# Designing a nanobody against a universal stress protein

The target is a nucleotide-binding universal stress protein of the UspA family, from Eubacteriales.

Target sequence: MKHLLIPIDGSECSIQAVTAIKQIFPPSHADVTLLTVREDVDSNSTVILNQMIKDTMPVLDKAASLLLEYNVNKVVDFGIAGNTILRYAKQHNIDIIIITKRTHSALSVFLGSVAVHLVKYGHCPVIVLPENHYEL

Starting nanobody, numbered sequentially along the chain: EVQLVESGGGLVQAGESLRLSCAASGSTFGIEVMGWYRQPPGKQREGVAAITSGGITDYAESVKGRFAISKANAKNTVYLQMNSLRPEDTAVYYCKVWKGRDDYWGQGTQVTVSS

Predicted starting complex, target first:
Amino acid sequence: MKHLLIPIDGSECSIQAVTAIKQIFPPSHADVTLLTVREDVDSNSTVILNQMIKDTMPVLDKAASLLLEYNVNKVVDFGIAGNTILRYAKQHNIDIIIITKRTHSALSVFLGSVAVHLVKYGHCPVIVLPENHYEL
Amino acid sequence: EVQLVESGGGLVQAGESLRLSCAASGSTFGIEVMGWYRQPPGKQREGVAAITSGGITDYAESVKGRFAISKANAKNTVYLQMNSLRPEDTAVYYCKVWKGRDDYWGQGTQVTVSS
């Protein structure tokens, strides 16, 4: 059983690309954690953080609606995205991180800043999926 | 700001079929995913099927091969064709749509499958 981490940035293409894992990992072989990192936090207030989690959960629910055969955990976390993703992956013994390129980079060979950070500093395998792969 | 209207529920016998419809109205531009959930008697609400704006579908294991989700994009309408119905499919069926960071639920339609 592999524990997969899929950071979700809210883009339509990145959410649709999450379904690509079905061709790689059967539901019997993988559990999925969907993670969104809010970088716009300016308070330690529990009330504010809980409201941000509530406001963000529909983005995760949308991605989870495309993984109905999988055991899915939905997580909202806070901080600088690349660092937070790696910290989460280490703390929760994630086996593989699955990410997409940024949409505006579709005409470029360069990865987005989060993807570069994960590849450069990651401590577990990282799979990079092209955005818009399924719309070509 | 999105309103959802379900229709097509009812009472049927095991082995029969029903077709559910869900029409979305209001601020429907930018709807990205549409789907169906159900709540069986005394149980938690569970996902049934979903379809993306691009036509990618997904199904719960319990309904795969028996149910089919489809959409009419021009009408902002999603359909659930439910074939080979079983008593365990008895539930209130809810339409759900996702638009950006928001989600919207219908009021539900009862489906009852008698043996």
């Amino acid at each position: 059983m592999k524990h997969l981490l899929i950071p979700i940035d809210g883009s339509e293409c990145s959410i649709q690309a999450v379904t690509a894992i079905k061709q790689i990992f059967p539901p019997s072989h993988a559990d999925v954690t969907l993670l969104t990192v809010r970088e716009d936090v300016d308070s330690n207030s529990t009330v504010i953080l809980n409201q941000m989690i509530k406001d963000t959960m529909p983005v995760l629910d949308k991605a989870a609606s495309l993984l109905l055969e999988y055991n899915v955990n939905k997580v909202v976390d806070f901080g600088i995205a690349g660092n937070t993703i790696l910290r989460y992956a280490k703390q929760h013994n994630i086996d593989i991180i699955i990410i997409t390129k940024r949409t505006h980079s579709a005409l470029s060979v360069f990865l987005g800043s989060v993807a570069v950070h994960l590849v450069k500093y990651g401590h577990c395998p990282v799979i990079v999926l092209p955005e818009n792969h399924y719309e070509l | 700001e999105v309103q959802l209207v379900e229709s097509g529920g009812g009472l049927v016998q095991a082995g029969e079929s029903l077709r559910l419809s869900c029409a979305a109205s209001g601020s429907t531009f930018g709807i990205e995913v549409m789907g169906w959930y159900r709540q069986p008697p005394g149980k938690q609400r569970e996902g049934v099927a979903a379809i993306t704006s691009g036509g990618i579908t997904d199904y719960a294991e319990s309904v795969k091969g028996r149910f089919a989700i489809s959409k009419a994009n021009a009408k902002n309408t999603v359909y659930l064709q439910m074939n080979s119905l079983r008593p365990e499919d008895t539930a209130v069926y809810y339409c759900k749509v996702w638009k950006g960071r928001d989600d919207y639920w219908g009021q539900g339609t009862q489906v009852t499958v008698s043996s």

All structures and outcomes are computed rather than measured, with each change judged by how a prediction model rates the interface.

## G54P and R101Y

Problem: Binder G54, in CDR2, grazes target Q16. Binder R101, in CDR3, rests against target V59, near the target's positive R38. What do proline and tyrosine do here?

Solution: The design is far inferior to the start by the score. The model cannot place it reliably, so no contacts explain the loss, and either replacement could be responsible. The start remains the baseline.

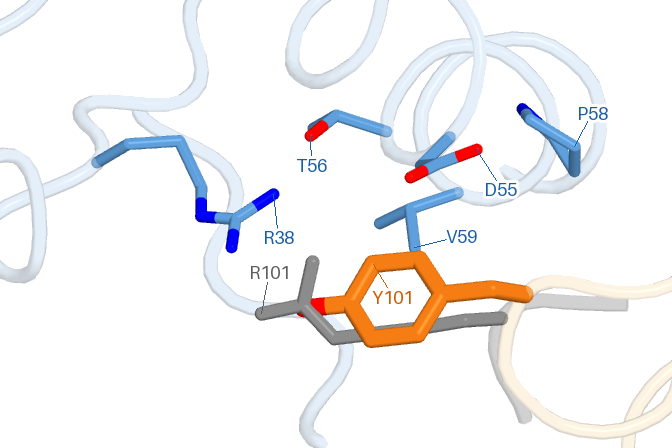
R101Y near target R38, P58 and V59, with the old side chain gray, the new one orange and target residues blue. In every panel, a dashed line is a polar contact in that particular model; a bond that most other predictions lack is treated as absent in the text.

## G100F and D103T

Problem: In CDR3, the backbone of G100 hydrogen-bonds to target K62, while D103 touches target P58 near the like-charged D61. How do G100F and D103T fare?

Solution: They are computed to be strongly unfavorable and are dropped. No dependable binding arrangement emerges. The loop may need glycine's flexibility, but the two effects cannot be separated.

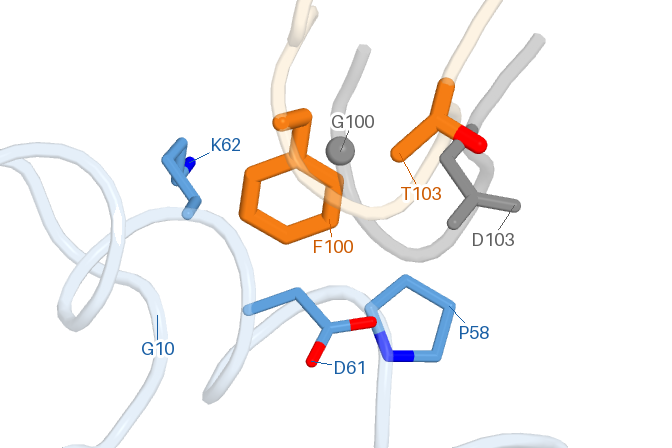
G100F and D103T beside target P58, D61 and K62.

## E32D and T52S

Problem: E32, in CDR1, forms a salt bridge with target K62, and T52, in CDR2, leans on target L66. What happens when E32D and T52S each remove one carbon?

Solution: The pair is expected to enhance affinity and joins the baseline. D32 keeps the salt bridge, while S52 has no consistent partner. Binder R101 leaves target R38 and hydrogen-bonds to the backbone of target D9. That easing of repulsion may help, though neither replacement can take the credit alone.

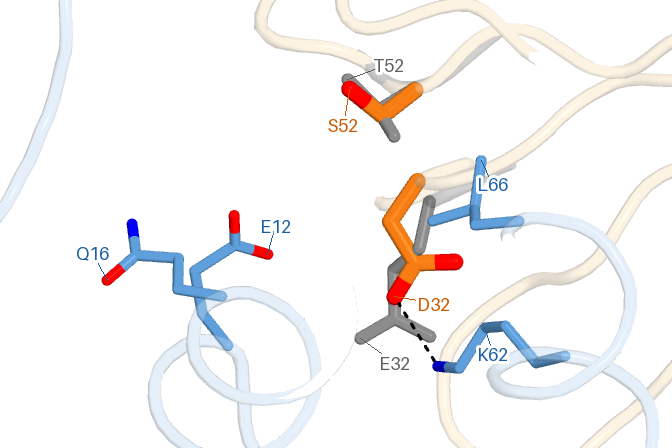
E32D and T52S with target E12, K62 and L66.

## R101L

Problem: Binder R101 now touches target V59 and bonds to the backbone of target D9. How does leucine compare?

Solution: By the model, this design is less likely to bind, and the baseline stands. L101 still meets V59, but its hydrocarbon side chain cannot hydrogen-bond. Binder K96 also loses its salt bridge to target D61, and binder W98 its bond to the backbone of target P58. These missing polar links may account for the decline.

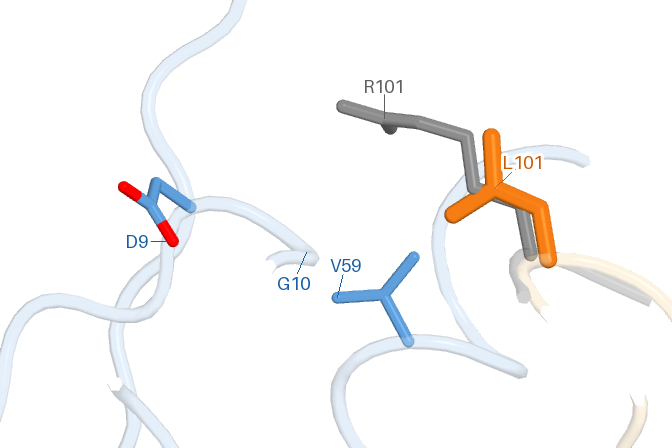
R101L near target D9, G10 and V59.

## R101E and D103E

Problem: Binder R101 contacts target D9 and V59, and binder D103 lies against target P58, near D61. What follows from making both glutamate?

Solution: The result is inferior by the score and is set aside. Both glutamates keep the packing, but the bond to D9 disappears, as does binder K96's bridge to target D61. E103 remains near D61, so extra negative charge probably suits this acidic neighborhood poorly.

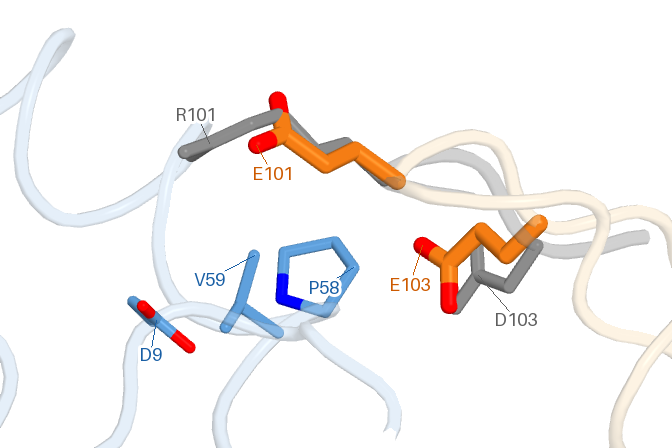
R101E and D103E with target D9, P58 and V59.

## D58S and R101L

Problem: D58, in CDR2, pairs with target K22, touches target L66 and L68, and bonds to the target backbone at L67 and L68, close to the acidic E69. Binder R101 meets target D9 and V59. What do D58S and R101L do together?

Solution: The combination is computed to be favorable and becomes the baseline. L101 touches only V59. S58 keeps the packing and hydrogen-bonds to E69 and the backbones of L66 and L68. The K22 salt bridge goes, and binder framework residues E61 and K64 part from target E69, ending a repulsion and a salt bridge respectively.

Since R101L alone is unfavorable, the gain points to D58S. A neutral hydroxyl can bond to the glutamate that aspartate presumably repels.

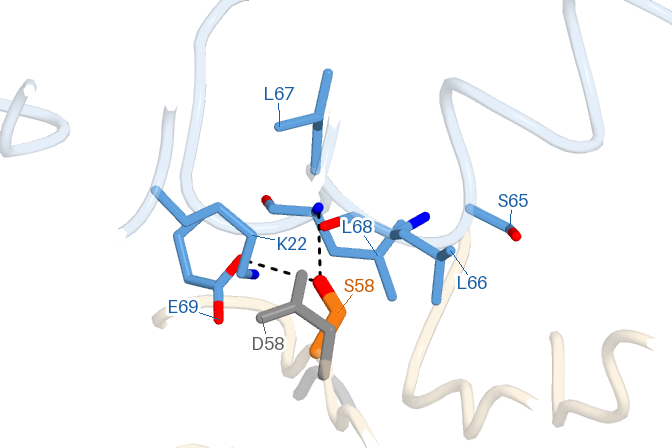
D58S among target K22, L66, L68 and E69.

## I56L

Problem: I56, in CDR2, sits against target T19. Does moving its branch point, with leucine, matter?

Solution: The score is essentially unchanged, so I56 stays. L56 reaches target K22 and L66 as well as T19, but the wider contact brings no computed benefit.

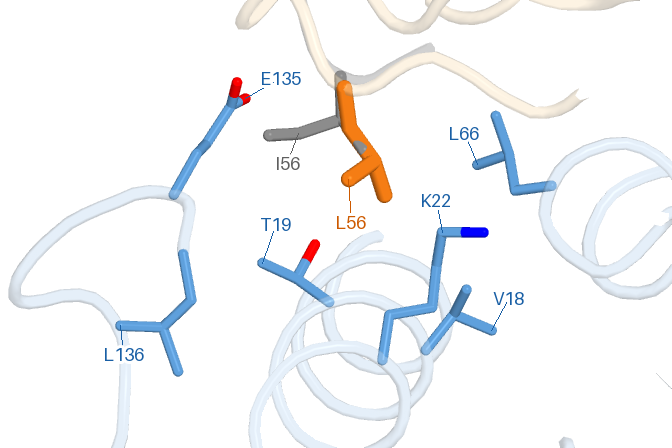
I56L beside target T19, K22 and L66.

## D103S

Problem: Binder D103 now simply lies near target D61, another acid. What does serine change?

Solution: This design is superior by the score and is carried forward. S103 makes no lasting target contact, so relief of repulsion is the likely reason. The earlier D103T also removes the charge, but its companion G100F may mask any benefit.

The interface shifts too. Binder T57 bonds through its backbone to target K22, and binder Y59 pairs backbones with target E69. Binder W98 trades target S65 for P58, while binder V33 and A50 ease away from target K62 and S65.

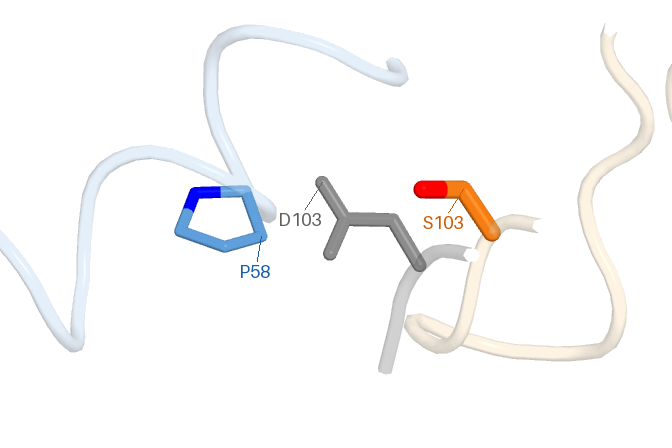
D103S next to target P58.

## S53T and S58E

Problem: In CDR2, S53 brushes target L136, and S58 hydrogen-bonds to target L66, L68 and E69. How does a design with S53T and S58E perform?

Solution: It is expected to reduce affinity sharply and is not kept. T53 stays marginal. E58 gains a salt bridge to target K22 but gives up serine's hydrogen bonds and puts negative charge beside E69, the likelier source of trouble. Binder Y59 also loses its bond to E69, and binder I56 its contact with target T19.

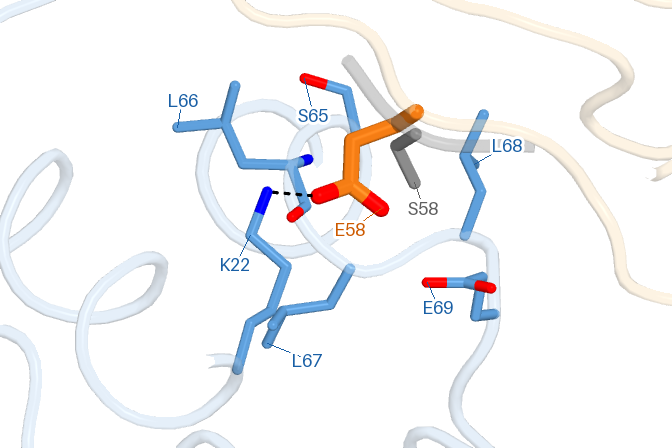
S58E with target K22, L66, L68 and E69.

## S52T and S58D

Problem: Binder S52 now touches target L136, while binder S58 bonds to target L66, L68 and E69. What if both return to their starting residues?

Solution: The model finds binding less likely, so both serines remain. T52 adds contact with L66 and a bond to the L136 backbone. D58 and binder K64 recover their salt bridges to target K22 and E69, but binder acids D58 and E61 again approach E69, which seems to outweigh those gains.

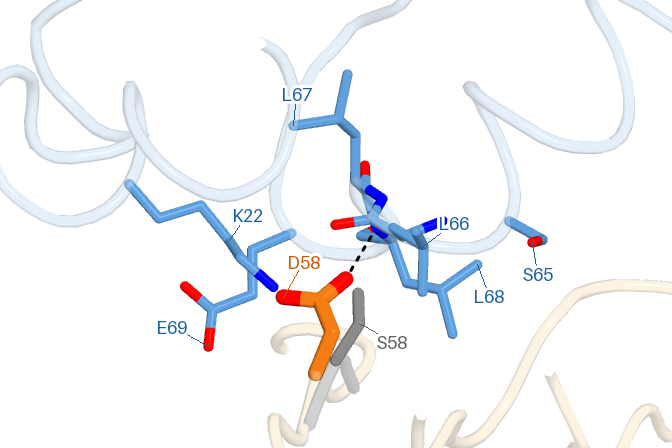
S58D beside target K22 and the stretch from S65 to E69.

## A50L and G55S

Problem: In CDR2, A50 only skims target S65, L66 and L68, and G55 skims target L136. What comes of enlarging them to leucine and serine?

Solution: The change is computed to be unfavorable, and the baseline holds. L50 settles against S65 and L68, while S55 finds no regular partner. Binder S58 and Y59 even gain hydrogen bonds, so the contacts do not explain the result.

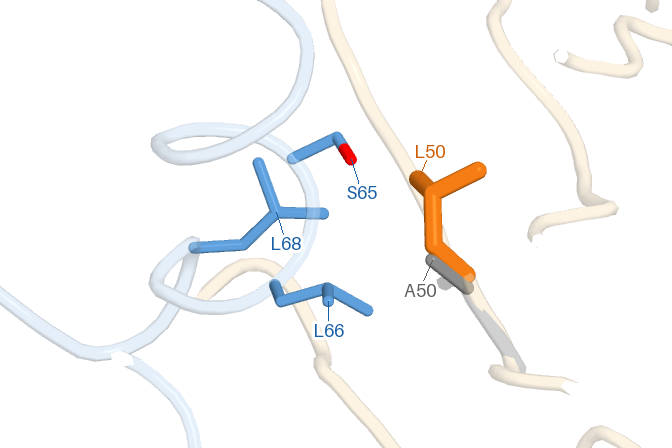
A50L facing target S65, L66 and L68.

## S58D and W98V

Problem: Binder S58 bonds to target L66, L68 and E69, and W98, in CDR3, lies across target P58, D61 and K62. What is the effect of S58D with W98V?

Solution: The design is far inferior by the score and is discarded, with no trustworthy complex predicted. Valine probably cannot cover the helix as tryptophan's broad ring does, but the accompanying acid prevents blaming W98V alone.

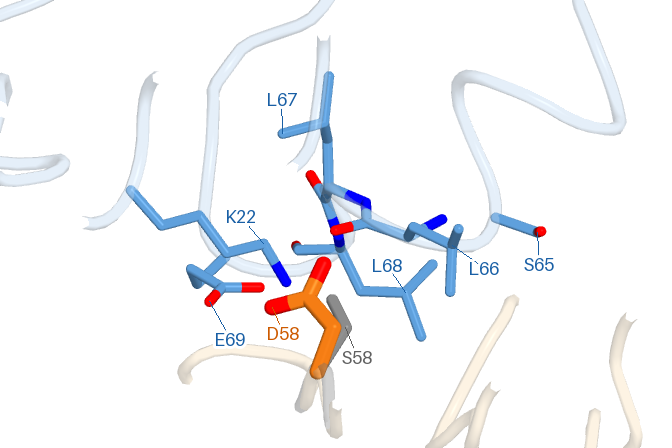
S58D laid onto the baseline's pose, near target K22, L66 and E69.

## I56Y

Problem: Binder I56 rests on target T19. How does a larger, aromatic tyrosine compare?

Solution: Binding is about equally likely, by the model, and I56 is retained. Y56 touches target T19, K22 and L66 and bonds to the L66 backbone. As with leucine, the added contacts make little difference, suggesting a tolerant position.

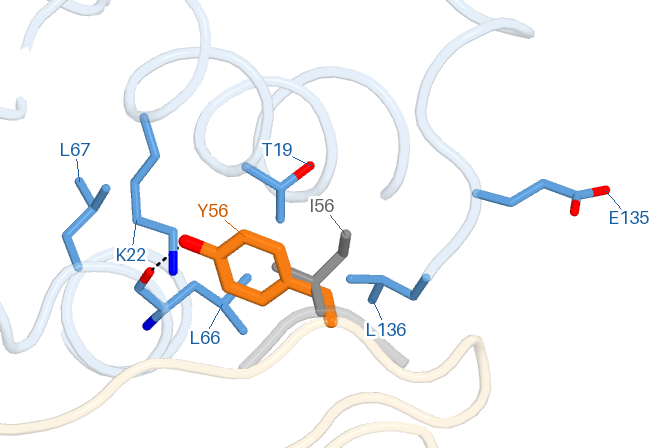
I56Y near target T19, K22 and L66.

## S58D

Problem: Binder S58 bonds to target E69 and the target backbone at L66 and L68. What does aspartate do by itself?

Solution: A large reduction in affinity is expected, so serine stays. D58 bridges to target K22 and keeps the L68 bond, but loses the bonds to L66 and E69. Both it and binder E61 sit near E69, and repulsion plausibly outweighs the attraction. The milder loss when S52T accompanies S58D suggests that T52 partly compensates.

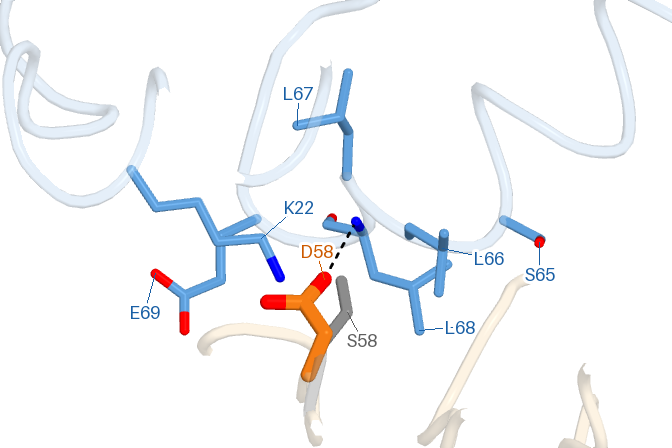
S58D among target K22, L66, L68 and E69.

## D32N and S58I

Problem: Binder D32 bridges to target K62 and touches target L136, near the target's acidic E12. Binder S58 bonds to target L66, L68 and E69. How do D32N and S58I fare?

Solution: This design is much less likely to bind, by the model, and is dropped. Its placement is too uncertain to read contacts from. Asparagine lacks the charge for a salt bridge and isoleucine lacks a hydroxyl, so either could be at fault.

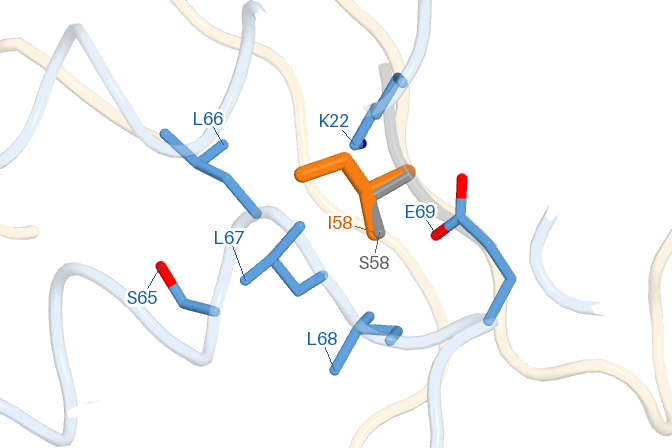
S58I laid onto the baseline's pose, beside target L66, L68 and E69.

## G100F and L101P

Problem: The backbone of binder G100 bonds to target K62, and binder L101 presses on target V59. What do phenylalanine and proline do to this part of CDR3?

Solution: The design is inferior by the score, leaving the baseline in place. The backbone bond vanishes, and F100 and P101 merely graze target V59 and P58, respectively. Binder W98 loses P58, although some packing returns in CDR1 and CDR2. A bulkier, stiffer loop probably follows the helix less closely.

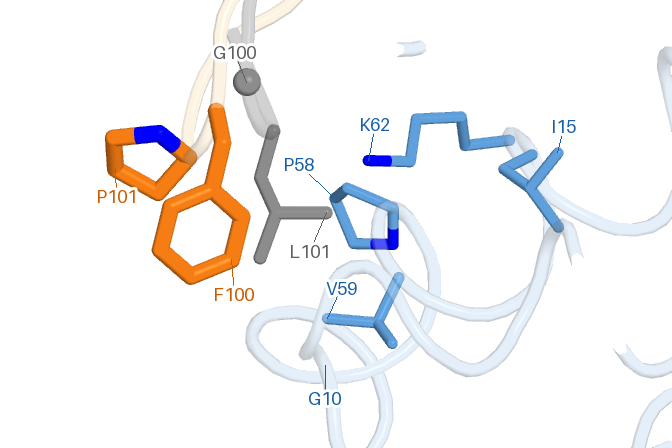
G100F and L101P with target P58, V59 and K62.

## D32F and L101R

Problem: Binder D32 pairs with target K62 and touches target L136, while binder L101 meets target V59. What happens with D32F and L101R?

Solution: The pair is computed to be highly unfavorable and is not adopted. The model settles on no reliable arrangement. Losing the acid that faces K62 is a plausible cause, since arginine at 101 is tolerated in earlier baselines, but neither replacement is isolated.

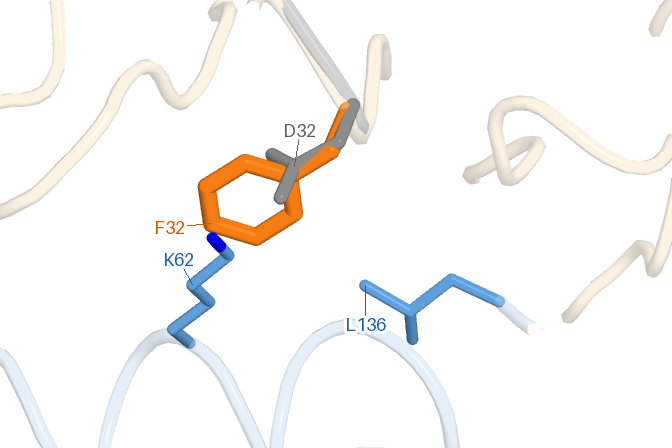
D32F laid onto the baseline's pose, with target K62 and L136.

## What this target wants from a binder

The best design carries E32D, T52S, D58S, R101L and D103S. It is far superior to the start by the score, and its interface is confidently predicted.

Final sequence: EVQLVESGGGLVQAGESLRLSCAASGSTFGIDVMGWYRQPPGKQREGVAAISSGGITSYAESVKGRFAISKANAKNTVYLQMNSLRPEDTAVYYCKVWKGLDSYWGQGTQVTVSS

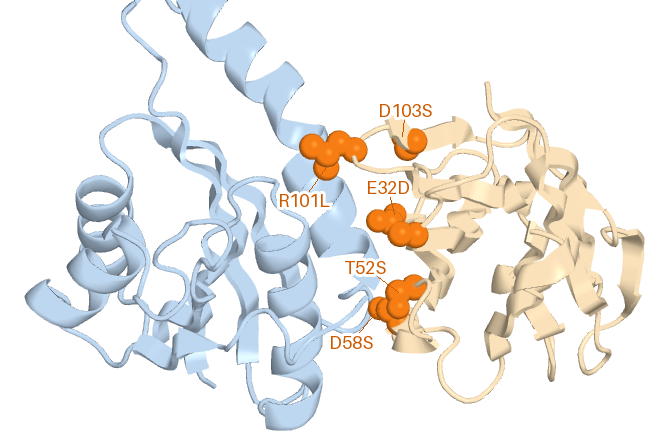
The whole final complex, with the target pale blue, the binder pale orange and side chains that differ from the start as orange spheres.

The predictions most clearly favor a small, neutral hydrogen-bonding residue at binder position 58, where serine engages target E69 and the neighboring backbone. They also favor serine over aspartate at binder 103, near target D61. Every baseline keeps an acid at binder 32 to meet target K62, although its removal is only tested alongside other replacements.

Along the target helix from P58 to K62, the favored binder offers a broad aromatic W98, a flexible G100 and a hydrophobic L101. In CDR2 it keeps small residues at 50 and 52 to 55, with backbone hydrogen bonds from G54, T57 and Y59. Binder position 56 accepts isoleucine, leucine or tyrosine about equally.

The predictions argue against placing acids near target E69 or D61, even when a salt bridge to target K22 is on offer. Paired replacements also counsel caution with prolines in the binder loops and bulk at G100. Extra contacts alone are no reason to expect tighter binding.